# Fitting a minibinder to ribosomal protein uL5

A phenylalanine on a helix of the target offers a large, greasy ring, and side chains from two binder helices gather around it. Nearby lie a sheet of strands and several loops bearing charged residues. The target is bacterial uL5, a protein of the large ribosomal subunit, and the binder has 69 residues. All the structures and binding outcomes here are computed rather than measured.

Target sequence: MSKLKTYYQETIVPKLKEQFGYTNIHQVPKVTKVVINRGLGEASQNAKALESSLSELAVITGQKPVVTRAKKAIAGFKIRQGMPVGAMVTLRSDKMYAFLERLINLSLPRIRDFRGISPKSFDGRGNYSLGVKEQLIFPEIEYDSIDQIRGFDISIITTANTDEEGRALLKEMGMPFRDK

Starting binder: DIFEKLFEAFKEGDIGEFAKLLHKEYPENFPAKDVNKDGVPSFPDEAYPLLLTLWRFERDRKEELEKQQ

In silico complex, binder last:
Amino acid sequence: MSKLKTYYQETIVPKLKEQFGYTNIHQVPKVTKVVINRGLGEASQNAKALESSLSELAVITGQKPVVTRAKKAIAGFKIRQGMPVGAMVTLRSDKMYAFLERLINLSLPRIRDFRGISPKSFDGRGNYSLGVKEQLIFPEIEYDSIDQIRGFDISIITTANTDEEGRALLKEMGMPFRDK
Amino acid sequence: DIFEKLFEAFKEGDIGEFAKLLHKEYPENFPAKDVNKDGVPSFPDEAYPLLLTLWRFERDRKEELEKQQ
Repeated sequence: MSKLKTYYQETIVPKLKEQFGYTNIHQVPKVTKVVINRGLGEASQNAKALESSLSELAVITGQKPVVTRAKKAIAGFKIRQGMPVGAMVTLRSDKMYAFLERLINLSLPRIRDFRGISPKSFDGRGNYSLGVKEQLIFPEIEYDSIDQIRGFDISIITTANTDEEGRALLKEMGMPFRDK
Repeated sequence: DIFEKLFEAFKEGDIGEFAKLLHKEYPENFPAKDVNKDGVPSFPDEAYPLLLTLWRFERDRKEELEKQQ
């Protein structure tokens, strides 16, 4: 069991229950999944970029990624039906907590001139989105093995009903938010 | 114009408004499981990666426009 999962159950749940006045433990927000995505505007024209992205996601997460495809055309973005637009992986349960633990403790501190992540990147439902510019912040990626520096988008999906609740949850989990 | 509205939501950092616009304009790509009282949809798992991909495309569009000016 992940150290972060145990910490959530034993420490974060009671803190959040008191902070927000929940009467039922099921009201306490939790992270349900983490989605790691790399959008590639050139995916249909550059199969090597897509293959590298699938390989890197697999190494970072320990789970096989999938190609992201549009179900229908999206004219403003020049996306045709079925067109590959990137690569993604969804992490749940133990793999999710393990990834979050590594992200918070190992990867985010490796960002150059890191001053914290934005406290404002919530979607109105307590879900958080974070962009990283370089895959090299992940210790699983070897410097000599990359073909090009590319970032990832990370979405943390929660059961929170409000951004305030989601922010409090992630702050207690150790997410390094900027104060202002 | 939906394309301009999406870019404006991106520039304001308003991913909730971005999601609302995508659901309204492209409901087959962004079907909502429910909508909260603020109008923000909840999507199935497979829709979030596409949302984030489009968010990244808007960031790339903004950076490209800045290089041209």

Each trial is compared with the reference, meaning the best design so far.

## Helix 3 and the loop after helix 2

In trial 1, the F57→Y swap in binder helix 3 seems, by prediction, to hurt binding. F57 nestles among the target's L40, G41, I79 and F77, the ring we began with. Tyrosine adds a hydroxyl, which may be hard to accommodate in such greasy surroundings, though the variant has no reliable pose to check.

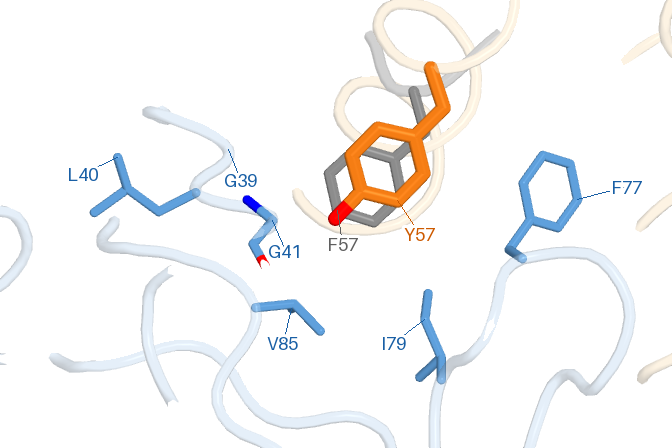
F57→Y near target L40, G41, F77 and I79, with the old side chain gray, the new one orange and target residues blue. Only one of the repeated predictions is pictured each time, with dashes for its possible hydrogen bonds; the text counts only contacts that most of the models share.

What N29→Q does in trial 2, basically, is reduce predicted binding. From its binder loop, N29 hydrogen-bonds to the backbone of target K71 and K72 and rests against K72 and I74. Glutamine carries the same amide one carbon farther out, so it may overshoot. Its placement is uncertain.

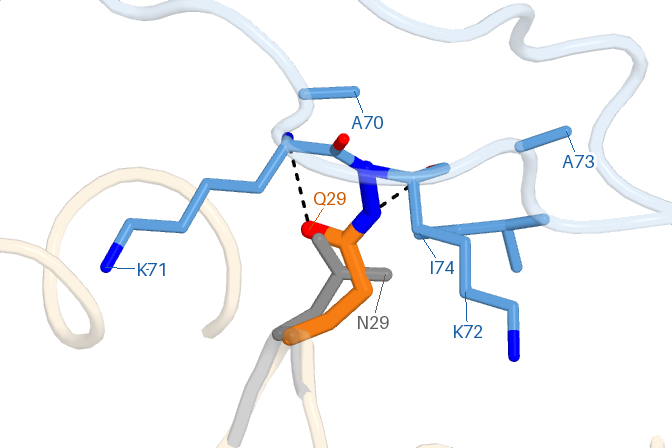
N29→Q beside the target loop from A70 to I74.

Trial 3 puts R56→N in the binder's helix 3, and predicted binding stays about as is. R56 touches target G39, hydrogen-bonds to the G151 backbone and forms a salt bridge with D153. Short, neutral asparagine cannot make that bridge, which hints that it is dispensable here, but no trustworthy pose shows what replaces it.

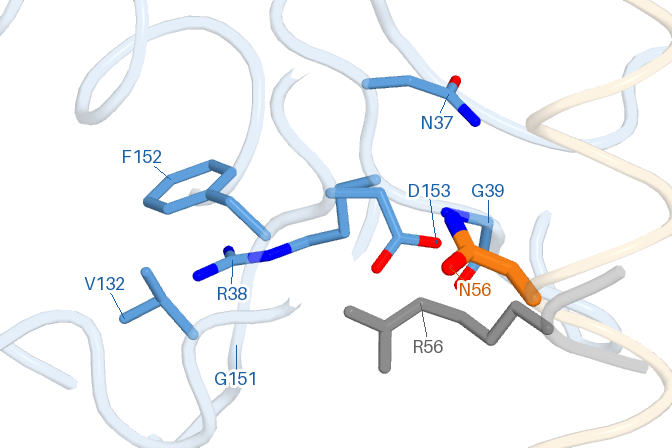
R56→N with target G39, G151 and D153.

Introduce L54→Y on the same helix, in trial 4, and what you get is a predicted decline in binding. L54 lies against target F77. A bigger, rigid ring could crowd that spot, although the variant's pose is unresolved.

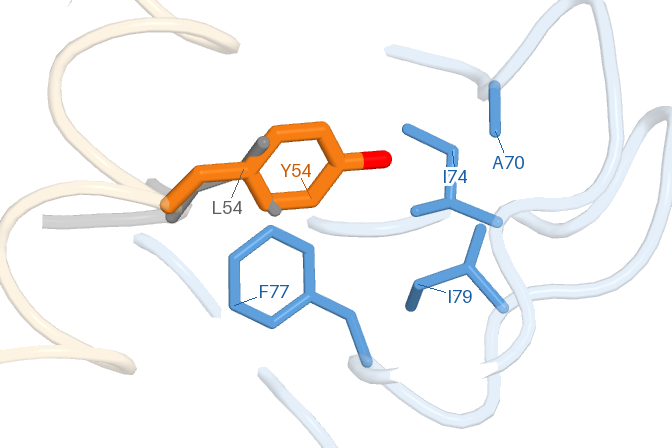
L54→Y near target I74, F77 and I79.

Back in the binder loop, trial 5's N29→G seems to hurt modelled binding. Glycine has no side chain to offer the backbone of target K71 and K72, and it may loosen the loop too. No dependable pose emerges to separate these explanations.

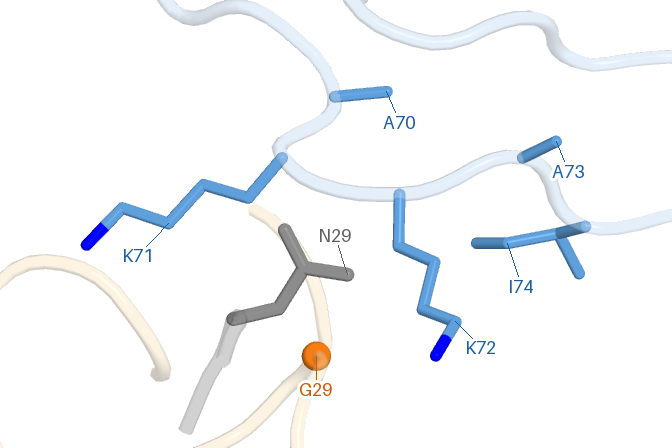
N29→G alongside target K71, K72 and I74.

What N29→H does in trial 6 is lower the computed binding. Histidine can form hydrogen bonds, but its ring presumably cannot present them to the target backbone as asparagine's compact amide does. The geometry is again uncertain, and the starting design remains the reference.

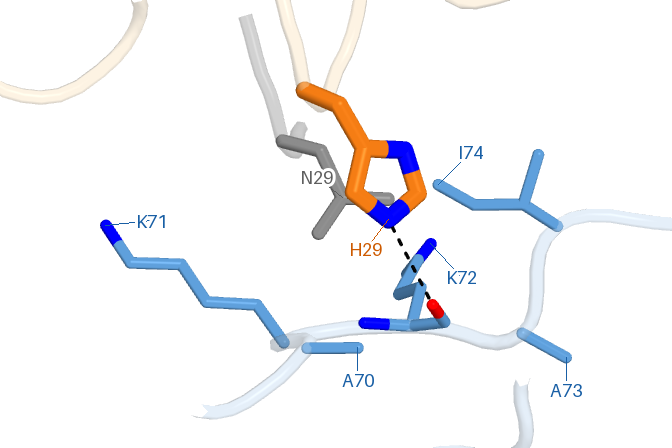
N29→H next to target K71, K72 and I74.

## The target's sheet and the F77 patch

Trial 7 brings Y48→W to binder helix 3, which greatly strengthens predicted binding. Tyrosine leans only on target I157, whereas tryptophan also reaches V35, S155 and N127. The broader ring probably covers this stretch of sheet more fully, outweighing a lost hydrogen bond from binder N36 to the backbone of target G124. This design becomes the reference.

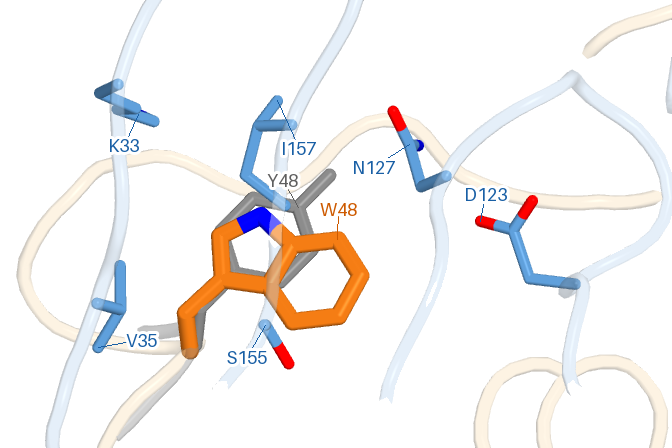
Y48→W among target V35, N127, S155 and I157.

Introduce F57→Y on this new reference, in trial 8, and you get a steep drop in predicted binding. The tyrosine still meets target G41 and F77 but loses L40, while binder I15 picks up target S121. As in trial 1, the hydroxyl looks like a poor fit, perhaps nudging the ring out of its seat.

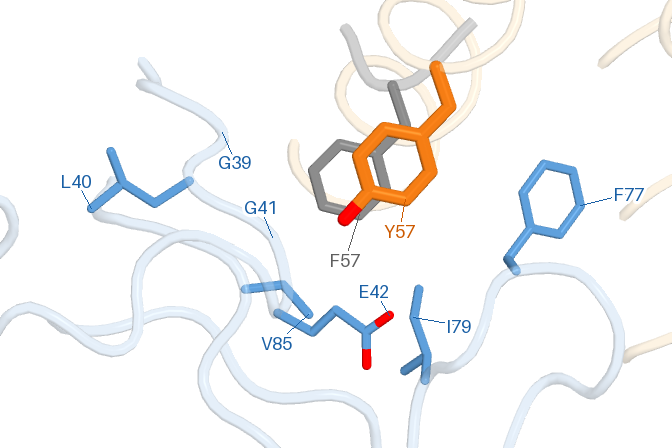
F57→Y with target L40, G41 and F77.

## Around the target's K71 loop

The F30→M swap of trial 9 seems to hurt, according to the prediction. F30, in the binder loop, only grazes target I74, and methionine makes no lasting contact. Binder L50 trades target A70 for I74, and binder V40 gains target G124. These small shifts don't clearly explain the loss, though the ring may help brace its own loop.

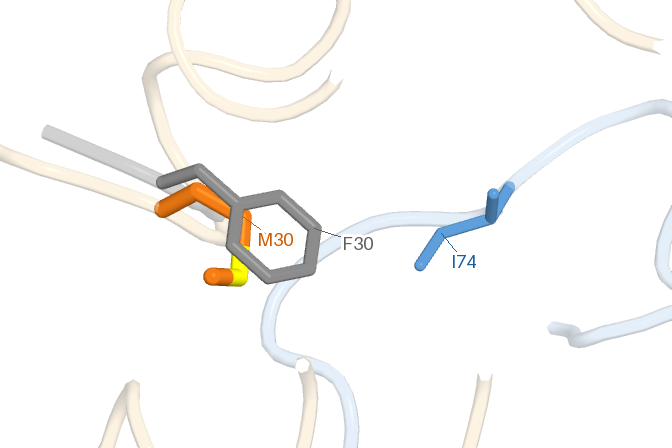
F30→M near target I74.

What N29→D does in trial 10 is sharply reduce predicted binding, and the variant has no convincing pose. Aspartate is about the size of asparagine, but it is charged and its side chain cannot donate a hydrogen bond. The backbone of target K71 and K72 may need that donor, even though neighbouring lysines might seem to welcome an acid.

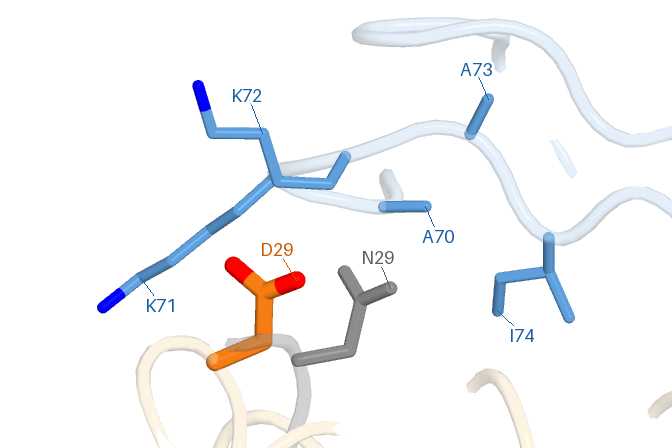
N29→D, laid onto the earlier design's pose, beside target K71, K72 and I74.

Trial 11 pairs N29→G with L50→Q in the binder, and predicted binding weakens severely. Glycine removes the amide that holds the target loop, while glutamine puts a polar group where L50, on helix 3, touches target A70. N29→G was unfavourable on the starting design, but L50→Q is untested alone and the pose is unclear, so the blame can't be divided.

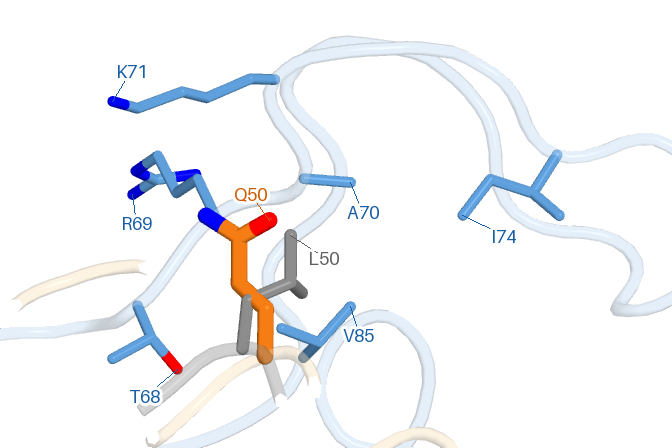
L50→Q near target R69, A70 and K71.

## The R125 loop and the sheet around N37

Introduce Y26→F and V40→I together, in trial 12, and you get a predicted improvement in binding. Binder loop position 26 keeps its contact with target I74 while shedding a hydroxyl. On binder strand 2, isoleucine retains valine's contacts with target D123 and R125, including the backbone hydrogen bond to R125, and adds G124. Binder N36 also regains its bond to the G124 backbone. Either swap could be making the fit snugger, and both carry forward into the new reference.

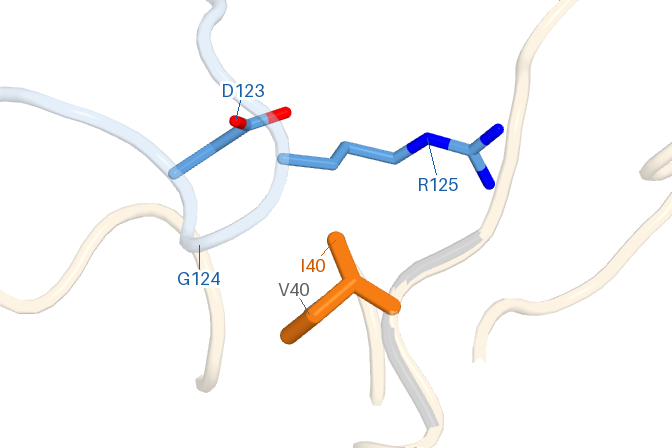
V40→I against target D123, G124 and R125.

In trial 13, the P49→G swap in binder helix 3 seems to help predicted binding. Proline presses against target V35, N37 and M88, while glycine keeps only the backbone hydrogen bond to N37. Elsewhere, binder F43 gains a backbone hydrogen bond to target K33, binder D45 reaches target T90 and binder F3 reaches target I74, though the N36 bond disappears again. Removing the proline ring may let the binder settle more comfortably. This becomes the reference.

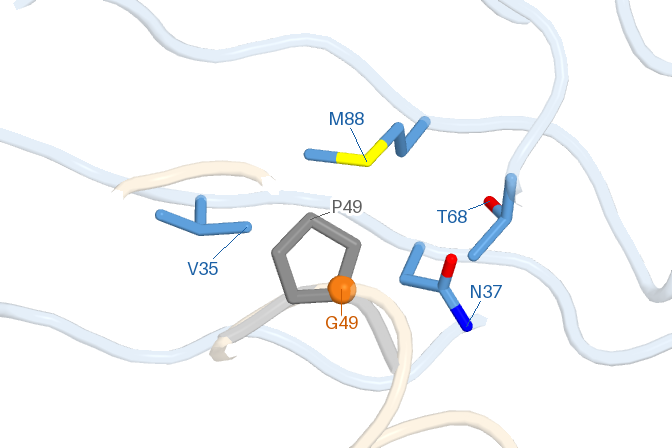
P49→G facing target V35, N37 and M88.

## Helices 1 and 2

What F3→L and G16→N do together in trial 14 is cut predicted binding sharply. On binder helix 1, leucine keeps phenylalanine's contacts with target G76 and F77 but loses I74. On helix 2, asparagine presses against target D123, which glycine merely brushes. The bond from binder F43 to target K33 also goes, as does binder L52's contact with target I154.

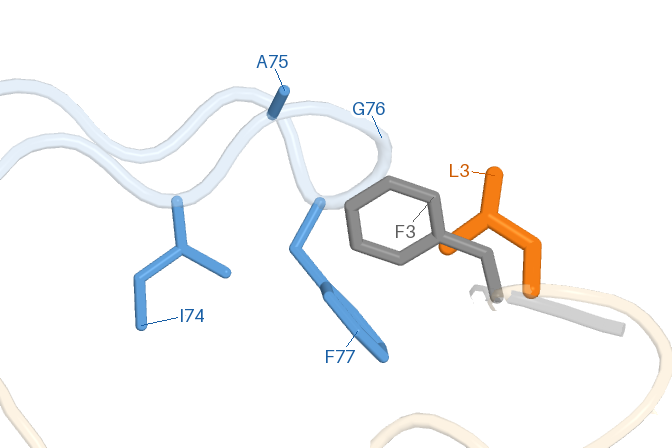
F3→L near target I74, G76 and F77.

Introduce F3→L alone, in trial 15, and you get no real shift in predicted binding. Leucine again loses target I74, and binder F57 slips off target F77, apparently at little cost. That points to G16→N, alone or in combination, as trial 14's problem, perhaps because there is little room beside target D123. The reference keeps F3.

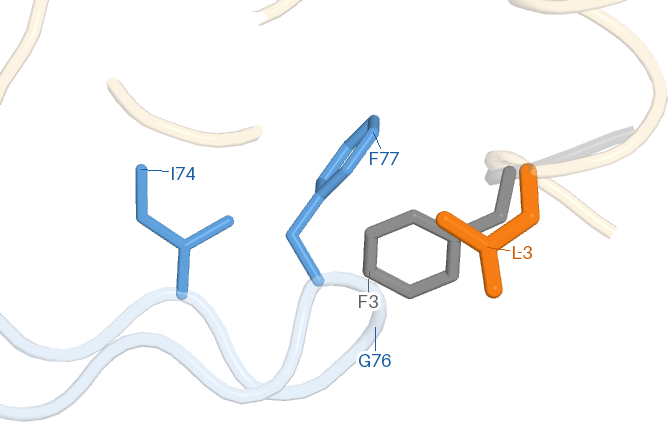
F3→L with target I74, G76 and F77.

## What the target wants

The best design is trial 13's, carrying Y26→F, V40→I, Y48→W and P49→G. It is predicted to bind far better than the start, with a confidently modelled interface.

Final binder: DIFEKLFEAFKEGDIGEFAKLLHKEFPENFPAKDVNKDGIPSFPDEAWGLLLTLWRFERDRKEELEKQQ

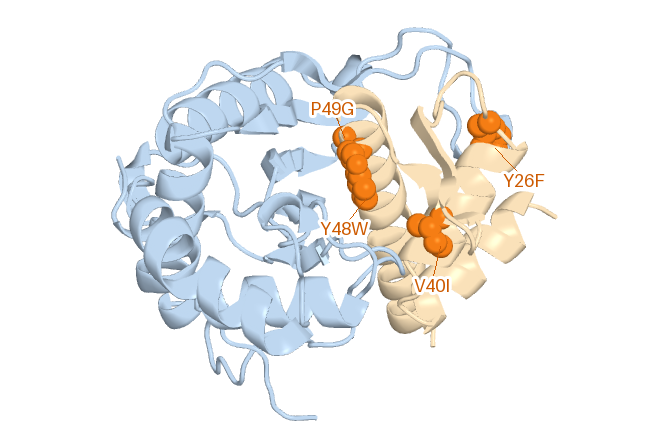
The final complex, with the target pale blue, the binder pale orange and side chains that differ from the start as orange spheres.

The predictions favor a broad aromatic side chain at binder position 48, with tryptophan spanning the target's V35, N127, S155 and I157. Next door they favor glycine over proline, with the backbone bond to target N37 intact. Around target F77 they favor hydrophobic side chains, namely phenylalanine at binder position 57 and leucine at 54, with either acceptable at 3. Tyrosine is the thing to avoid at 54 and 57.

At the target's K71 loop, the predictions favor asparagine at binder position 29, where longer, ring-shaped, acidic and absent side chains all fare worse. They also prefer F30 to methionine, and F26 and I40 as a pair, facing target I74 and the R125 loop respectively. Binder position 16 is probably best left as glycine.

Salt bridges complete the modelled interface, joining binder D34 to target R125, binder D45 to target K33 and R92, and binder R56 and R59 to target D153. Only R56 is tested, and replacing it in the starting design makes little predicted difference. The clearer preferences are for well-fitted hydrophobic side chains and hydrogen bonds to the target's backbone.